Client: The target is an HMA domain-containing protein from Bacteroidota, and the binder is a nanobody. Residues are numbered by simple count along each chain.
Target sequence: MSHHVYKEEYVLVFRTNVKNKRHVKSISPLLDGHTSIIKWNIDLGDIDNVLRIEATQPECAPVIALLQQAGYACEELTD
Starting nanobody: QVQLQESGGGLVQAGGSLRLSCAASGNIKGLYRIGWYRQAPGKEREFVAAIRWAGRTQYADSVKGRFTISRDNAKNTVYLQMNSLKPEDTAVYYCASGGSEYWGQGTQVTVSS

Co-folded model of the target and the binder:
Amino acid sequence: MSHHVYKEEYVLVFRTNVKNKRHVKSISPLLDGHTSIIKWNIDLGDIDNVLRIEATQPECAPVIALLQQAGYACEELTD
Amino acid sequence: QVQLQESGGGLVQAGGSLRLSCAASGNIKGLYRIGWYRQAPGKEREFVAAIRWAGRTQYADSVKGRFTISRDNAKNTVYLQMNSLKPEDTAVYYCASGGSEYWGQGTQVTVSS
Repeated sequence: MSHHVYKEEYVLVFRTNVKNKRHVKSISPLLDGHTSIIKWNIDLGDIDNVLRIEATQPECAPVIALLQQAGYACEELTD
Repeated sequence: QVQLQESGGGLVQAGGSLRLSCAASGNIKGLYRIGWYRQAPGKEREFVAAIRWAGRTQYADSVKGRFTISRDNAKNTVYLQMNSLKPEDTAVYYCASGGSEYWGQGTQVTVSS
């Protein structure tokens, strides 16, 4: 008998135009304040400035909306 | 979680070749890039090469033309072919995920003159 649902952690990755540490600081309160985001980082060394998120939910749209509302491009990394 | 495991290191004479492997396992859905780094004793870790999931590659200037990075998508494995090895290539070689979120344990490469 299994009545126990195991919550899984999701990894979401996005290409962005978050290009430097100042931009990272501007989005930090939005991402840190989001209850579904466990942790995140920006790979500033990648040509796509990849935002990597560990989350409790699999949906990409809320993250995209957060960055776009802050004035940054954000789309799901498919390649 | 992601586990990265390097293999293929060893002792080789200058001018020789080695092929390193980095096998990825676990929850690899977000693993968009794997890179190789190296660290000699007493020196800072330095970038060597990286490959995107779609195959785009990047190399440090010091290894261009001698090292080739590739991947086998079916095996979730990235390879570093190292040719024309020099004593200054001696180091522990590590593979790591894109933003350095996960690292392997390292594999020793020693190039003797």
The structures are computed, and each effect we discuss is read from a structure prediction model's interface score, not from a measurement. First edit: G30M, in CDR1. G30 only grazes target V11 and V13. Tell me whether the G30M variant gains or loses predicted affinity for the target.

Consultant: It loses predicted affinity, so the starting design remains the parent. The model doesn't settle on a placement for M30, which leaves no new contacts to read. A greasy side chain near two valines sounds favorable, so the contacts don't explain the loss.

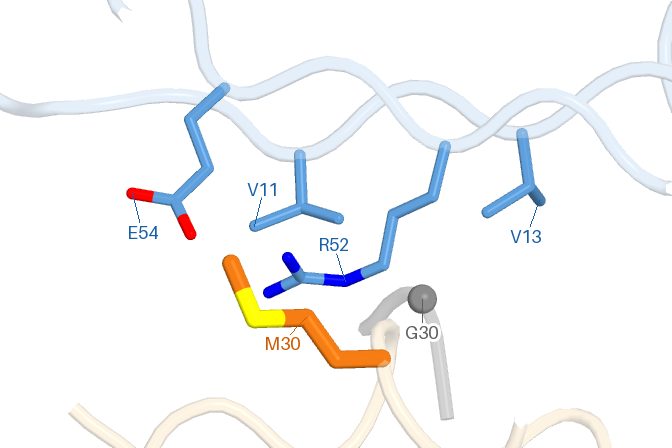
G30M, with the variant laid onto the earlier design's pose: old side chain gray, new one orange, and target residues V11, V13, R52 and E54 blue. Throughout, dashed lines are the polar contacts of just the one model drawn; only those that persist from model to model count as bonds in the text.

Client: Next, G99T in CDR3. G99 lightly touches target N41 and D43. Does the G99T variant weaken or strengthen the predicted association of the binder with the target?

Consultant: The prediction is that it weakens it, and the parent stays as it was. T99 has no reliable modelled position. Threonine adds bulk where glycine has no side chain, so crowding is a possible reason, though the contacts don't prove it.

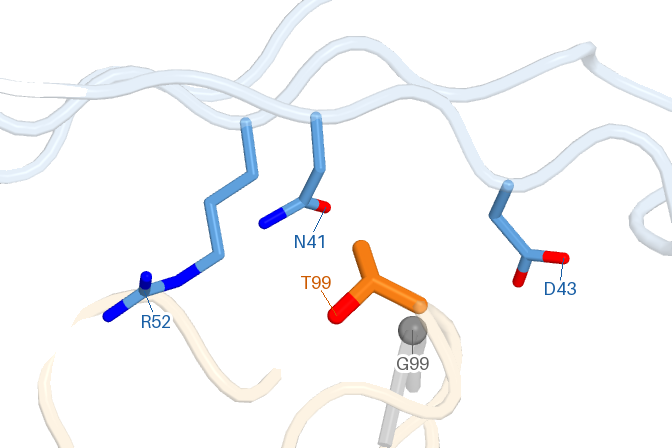
G99T, shown with target residues N41, D43 and R52.

Client: Now a triple edit, K29R/G30M/A54H. In CDR1, K29 slightly touches target V11, and G30 grazes V11 and V13. In CDR2, A54 lightly meets D79. Is it true, as my colleague thinks, that this variant is predicted to bind the target more poorly than the parent?

Consultant: Yes, your colleague is right about the prediction: it is worse, and the parent is kept. None of the three new side chains is placed with confidence. The edits came together, so the loss can't be assigned to any one of them.

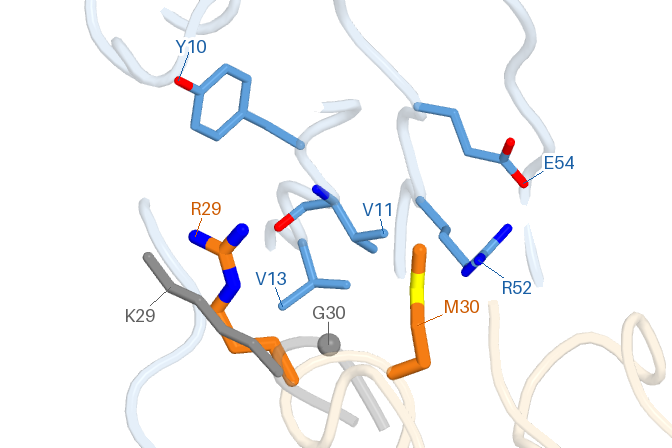
K29R and G30M, with the variant laid onto the earlier design's pose, beside target residues Y10, V11, V13, R52 and E54.

Client: Then K29R/G30M/W53Q. K29 and G30 have the same slight contacts as before, and W53, in CDR2, has no steady contact with the target. Does K29R/G30M/W53Q weaken or strengthen predicted binding?

Consultant: It strengthens it by a large margin in the model, and this variant becomes the parent. R29 now hydrogen-bonds to the backbone of target V11 and packs against V11 and V13. M30 packs against V11, R52 and E54 of the target, while Q53 just touches D79. Elsewhere, binder N27 packs on V11, R33 gains a hydrogen bond to the backbone of G45, and binder R52 packs on L77. The wider contact probably helps, but no variant separates the three edits.

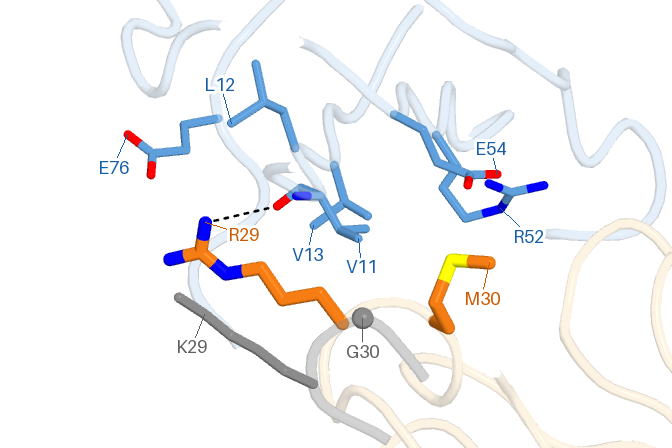
G30M and K29R, with the old binder laid onto the new pose, beside target residues V11, L12, V13, R52, E54 and E76.

Client: With that parent, consider R52N in CDR2. Binder R52 packs on target D46 and L77 and forms salt bridges with D46 and D48. Does the R52N variant gain or lose predicted affinity?

Consultant: It loses a great deal of predicted affinity, so R52 stays. N52 finds no dependable placement. Asparagine is neutral, so it can't replace a positive charge facing two aspartates, which is the likely reason.

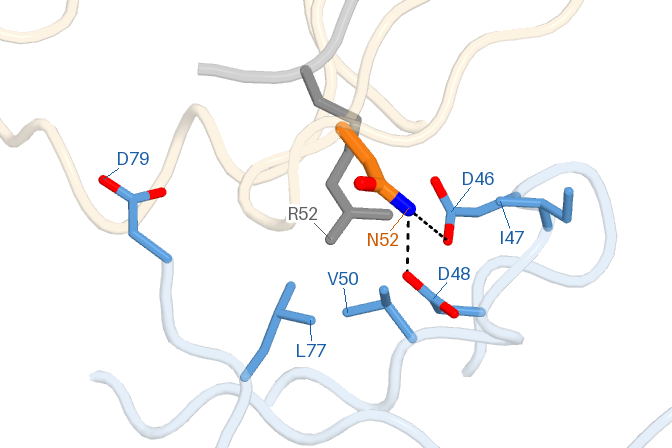
R52N, shown with target residues D46, I47, D48, V50, L77 and D79.

Client: A54H again, this time alone. A54 slightly touches target D79. Does the A54H variant weaken or strengthen the predicted association with the target?

Consultant: It does neither; the prediction is about the same, and the parent keeps A54. H54 does pack against D79, but binder R33 loses its hydrogen bond to the backbone of G45. The gain and the loss may offset each other.

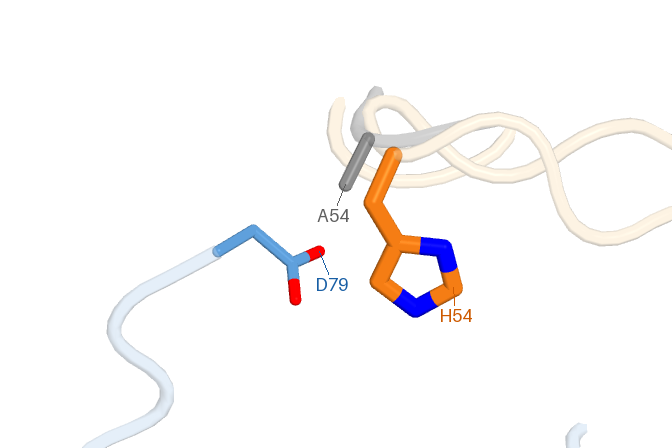
A54H, shown with target residue D79.

Client: Back in CDR1, the edit is Y32D. Y32 hydrogen-bonds to target D43 and packs on D43 and V50. My colleague thinks the Y32D variant is predicted to bind more poorly than the parent. What is your opinion?

Consultant: Your colleague is right, and the predicted drop is large. The parent keeps Y32, as D32 has no trustworthy position. The edit swaps an aromatic ring for an acid beside the target's own acid, D43, so lost packing and like-charge repulsion are both plausible causes.

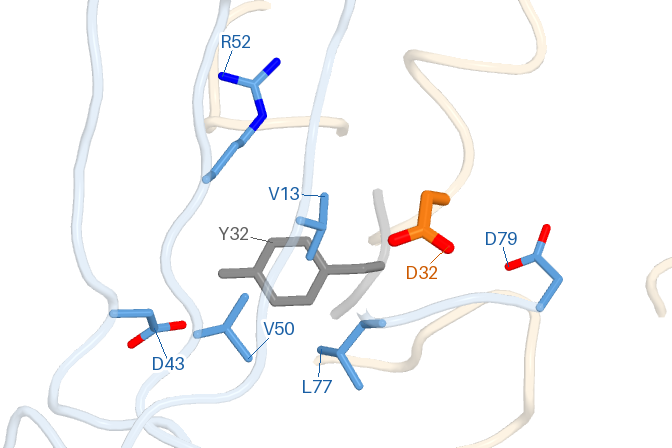
Y32D, shown with target residues V13, D43, V50, R52, L77 and D79.

Client: What about G98A in CDR3? G98 makes only light contact with target N41 and D43. Does G98A weaken or strengthen predicted binding?

Consultant: It weakens it severely in the model, and G98 is retained. A98 isn't placed reliably. The edit adds a single methyl group, and such slight contacts don't explain so large an effect.

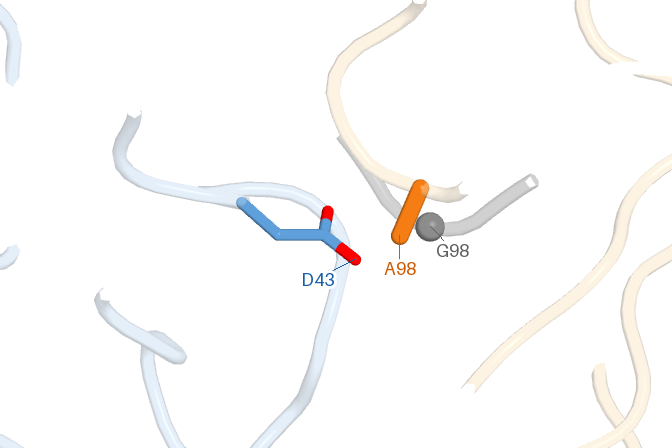
G98A, shown with target residue D43.

Client: M30Y changes a residue that arrived with the current parent. M30 packs on V11, R52 and E54 of the target. Does the M30Y variant gain or lose predicted affinity?

Consultant: It loses heavily by prediction, so M30 stays. Y30 has no clear modelled placement. Tyrosine is bulkier and more rigid than methionine, so it may fit this patch less well, but that is only an inference.

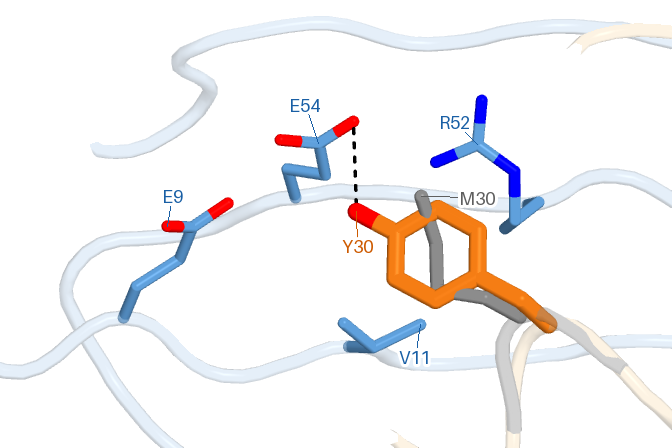
M30Y, shown with target residues E9, V11, R52 and E54.

Client: Next is E101D, in CDR3. E101 forms a salt bridge with target R52 but also sits near E54, another negative charge. Does the E101D variant weaken or strengthen the predicted association?

Consultant: It strengthens it, a plain gain in the prediction, and the variant becomes the new parent. D101 keeps the salt bridge with target R52 and adds a hydrogen bond to N41. The shorter acid probably keeps the useful charge while easing the clash with E54.

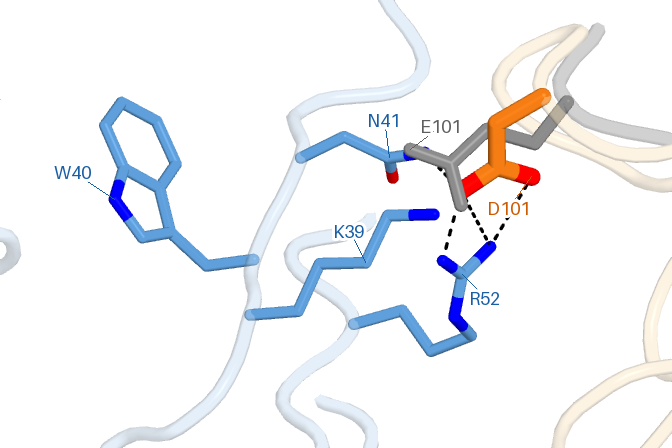
E101D, shown with target residues K39, W40, N41 and R52.

Client: On the new parent, R33N in CDR1. R33 forms salt bridges with target D43 and D46, packs on D46, and hydrogen-bonds to the backbone of G45. Is this variant predicted to bind more poorly than the parent, as my colleague thinks?

Consultant: Yes, far more poorly by prediction, and R33 is kept. N33 has no confident position. Losing the positive charge opposite two aspartates is the likely reason, much as with binder R52.

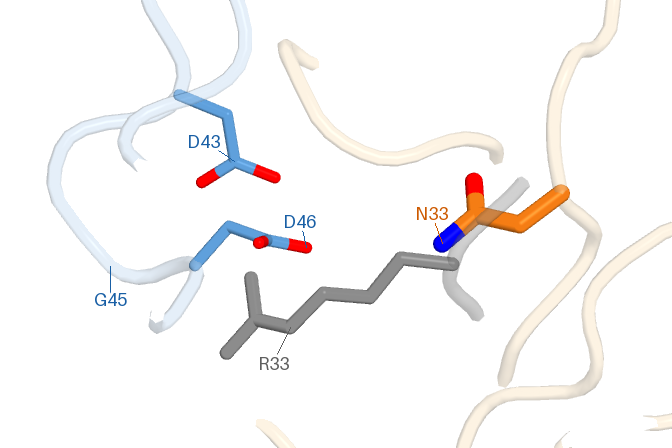
R33N, shown with target residues D43, G45 and D46.

Client: D101K reverses the charge at a position we have just changed. D101 hydrogen-bonds to target N41 and forms a salt bridge with R52. Does D101K weaken or strengthen predicted binding?

Consultant: It weakens it greatly in the model, and D101 stays. K101 isn't placed with any certainty. Lysine would bring a positive charge towards the target's arginine, where repulsion would be expected instead of attraction.

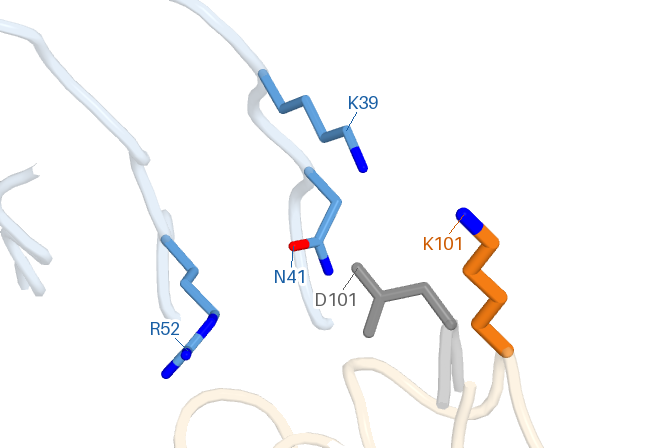
D101K, shown with target residues K39, N41 and R52.

Client: S97R, also in CDR3. S97 has a slight contact with target R52. Does the S97R variant gain or lose predicted affinity?

Consultant: It loses much of it by prediction, so the parent keeps S97. R97 has no settled placement. A second arginine near the target's R52 would probably be repelled.

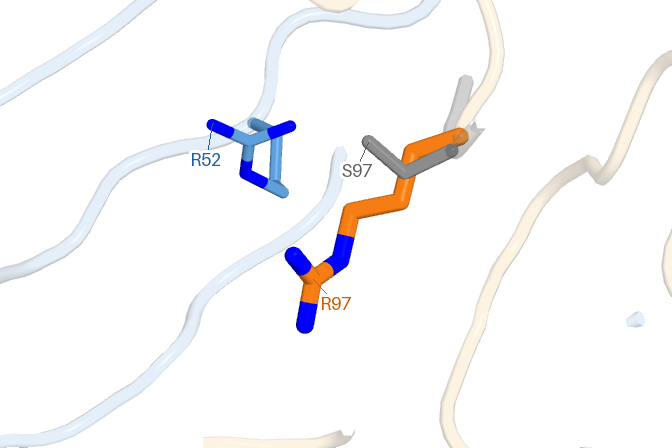
S97R, with the variant laid onto the earlier design's pose, beside target residue R52.

Client: Another triple, R29K/M30N/G99F. R29 hydrogen-bonds to the backbone of target V11 and packs on V11 and V13. M30 packs on V11, R52 and E54, and G99 makes a hydrogen bond to D43 through its own backbone. Does this variant weaken or strengthen the predicted association?

Consultant: It weakens it drastically in the model, and the parent is unchanged. None of the new residues is placed reliably. Losing methionine's packing and crowding at G99 are both possible causes, but this variant can't separate them.

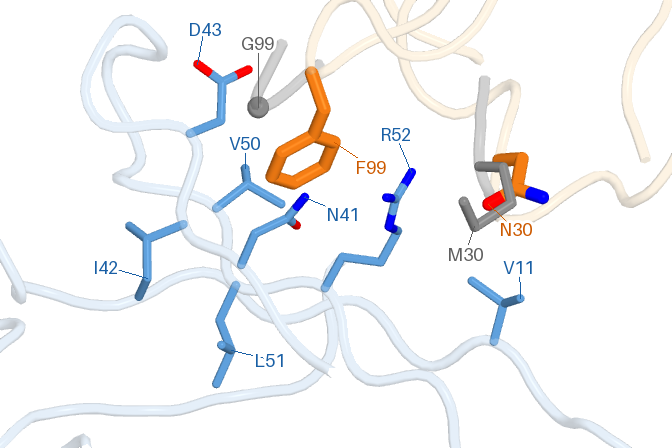
G99F and M30N, shown with target residues V11, N41, I42, D43, V50, L51 and R52.

Client: Then Y102G in CDR3. Y102 hydrogen-bonds to target E54. My colleague expects this variant to be predicted a poorer binder than the parent. Do you agree?

Consultant: I do; the predicted loss is large, and Y102 stays. G102 has no dependable position. Glycine has no side chain to replace tyrosine's hydrogen bond to E54, which probably contributes.

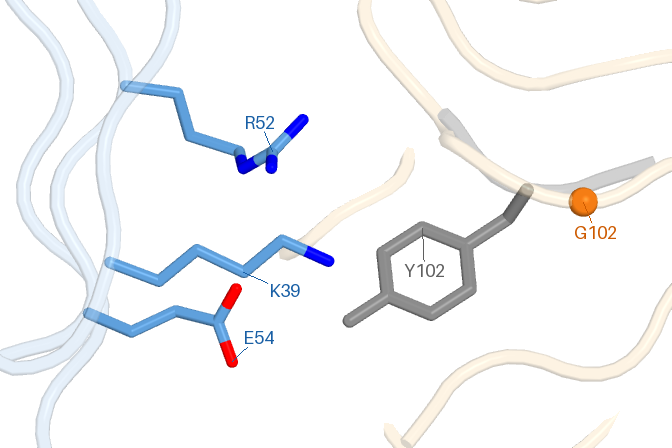
Y102G, with the variant laid onto the earlier design's pose, beside target residues K39, R52 and E54.

Client: Now R29K by itself. R29 still has its hydrogen bond to the backbone of target V11 and its packing on V11 and V13. Does R29K weaken or strengthen predicted binding?

Consultant: Neither; the prediction holds steady, and the parent keeps R29. K29 still packs on V11 and V13 but loses the hydrogen bond. Both side chains are long and positively charged, which may be why the swap is tolerated.

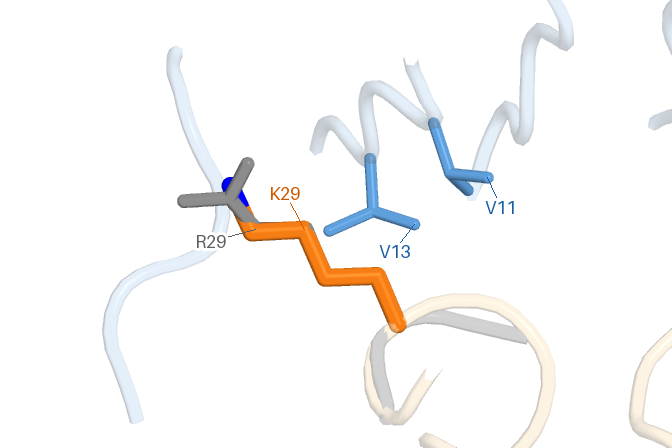
R29K, shown with target residues V11 and V13.

Client: Where does that leave the best design, and what does this target want from a binder?

Consultant: The best is the E101D variant, which carries K29R/G30M/W53Q/E101D relative to the start and is predicted to be far better than it, with moderate confidence in the interface.
Final nanobody: QVQLQESGGGLVQAGGSLRLSCAASGNIRMLYRIGWYRQAPGKEREFVAAIRQAGRTQYADSVKGRFTISRDNAKNTVYLQMNSLKPEDTAVYYCASGGSDYWGQGTQVTVSS

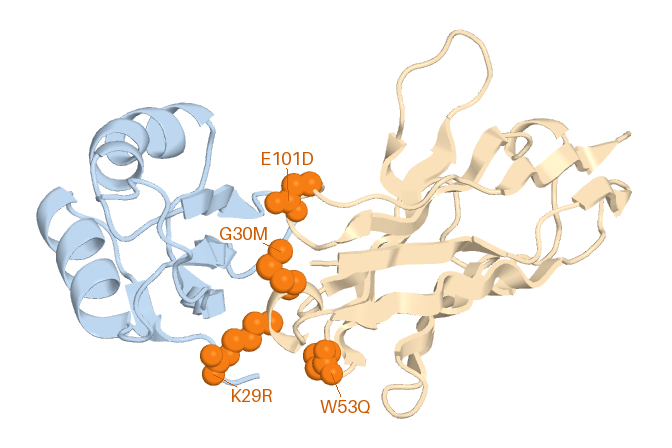
The whole final complex, target pale blue and binder pale orange, with the side chains that differ from the start as orange spheres.

The predictions favor positive charge against the target's acidic patch. Binder R33 and R52 face D43, D46, D48 and D79, and neutral asparagine fails at either position. R56 also reaches D48, though it was never varied. Between them, Y32 supplies an aromatic ring over D43, V50 and L77; an acid there is strongly disfavored.

At the edge by V11, position 29 accepts arginine or lysine. Methionine at 30 is far better than tyrosine in the improved design, yet it lost when added alone to the start, so its value depends on context. W53Q was never tested apart from its partners, and position 54 tolerates alanine or histidine.

In CDR3, the predictions favor a short acid at 101 to pair with target R52, with glutamate second and lysine far behind. They also favor tyrosine at 102 to reach E54, and glycine at 98. Glycine looks best at 99 too: threonine lost there alone, while phenylalanine was tried only in company. Avoid adding positive charge near target R52, as at 97 or 101.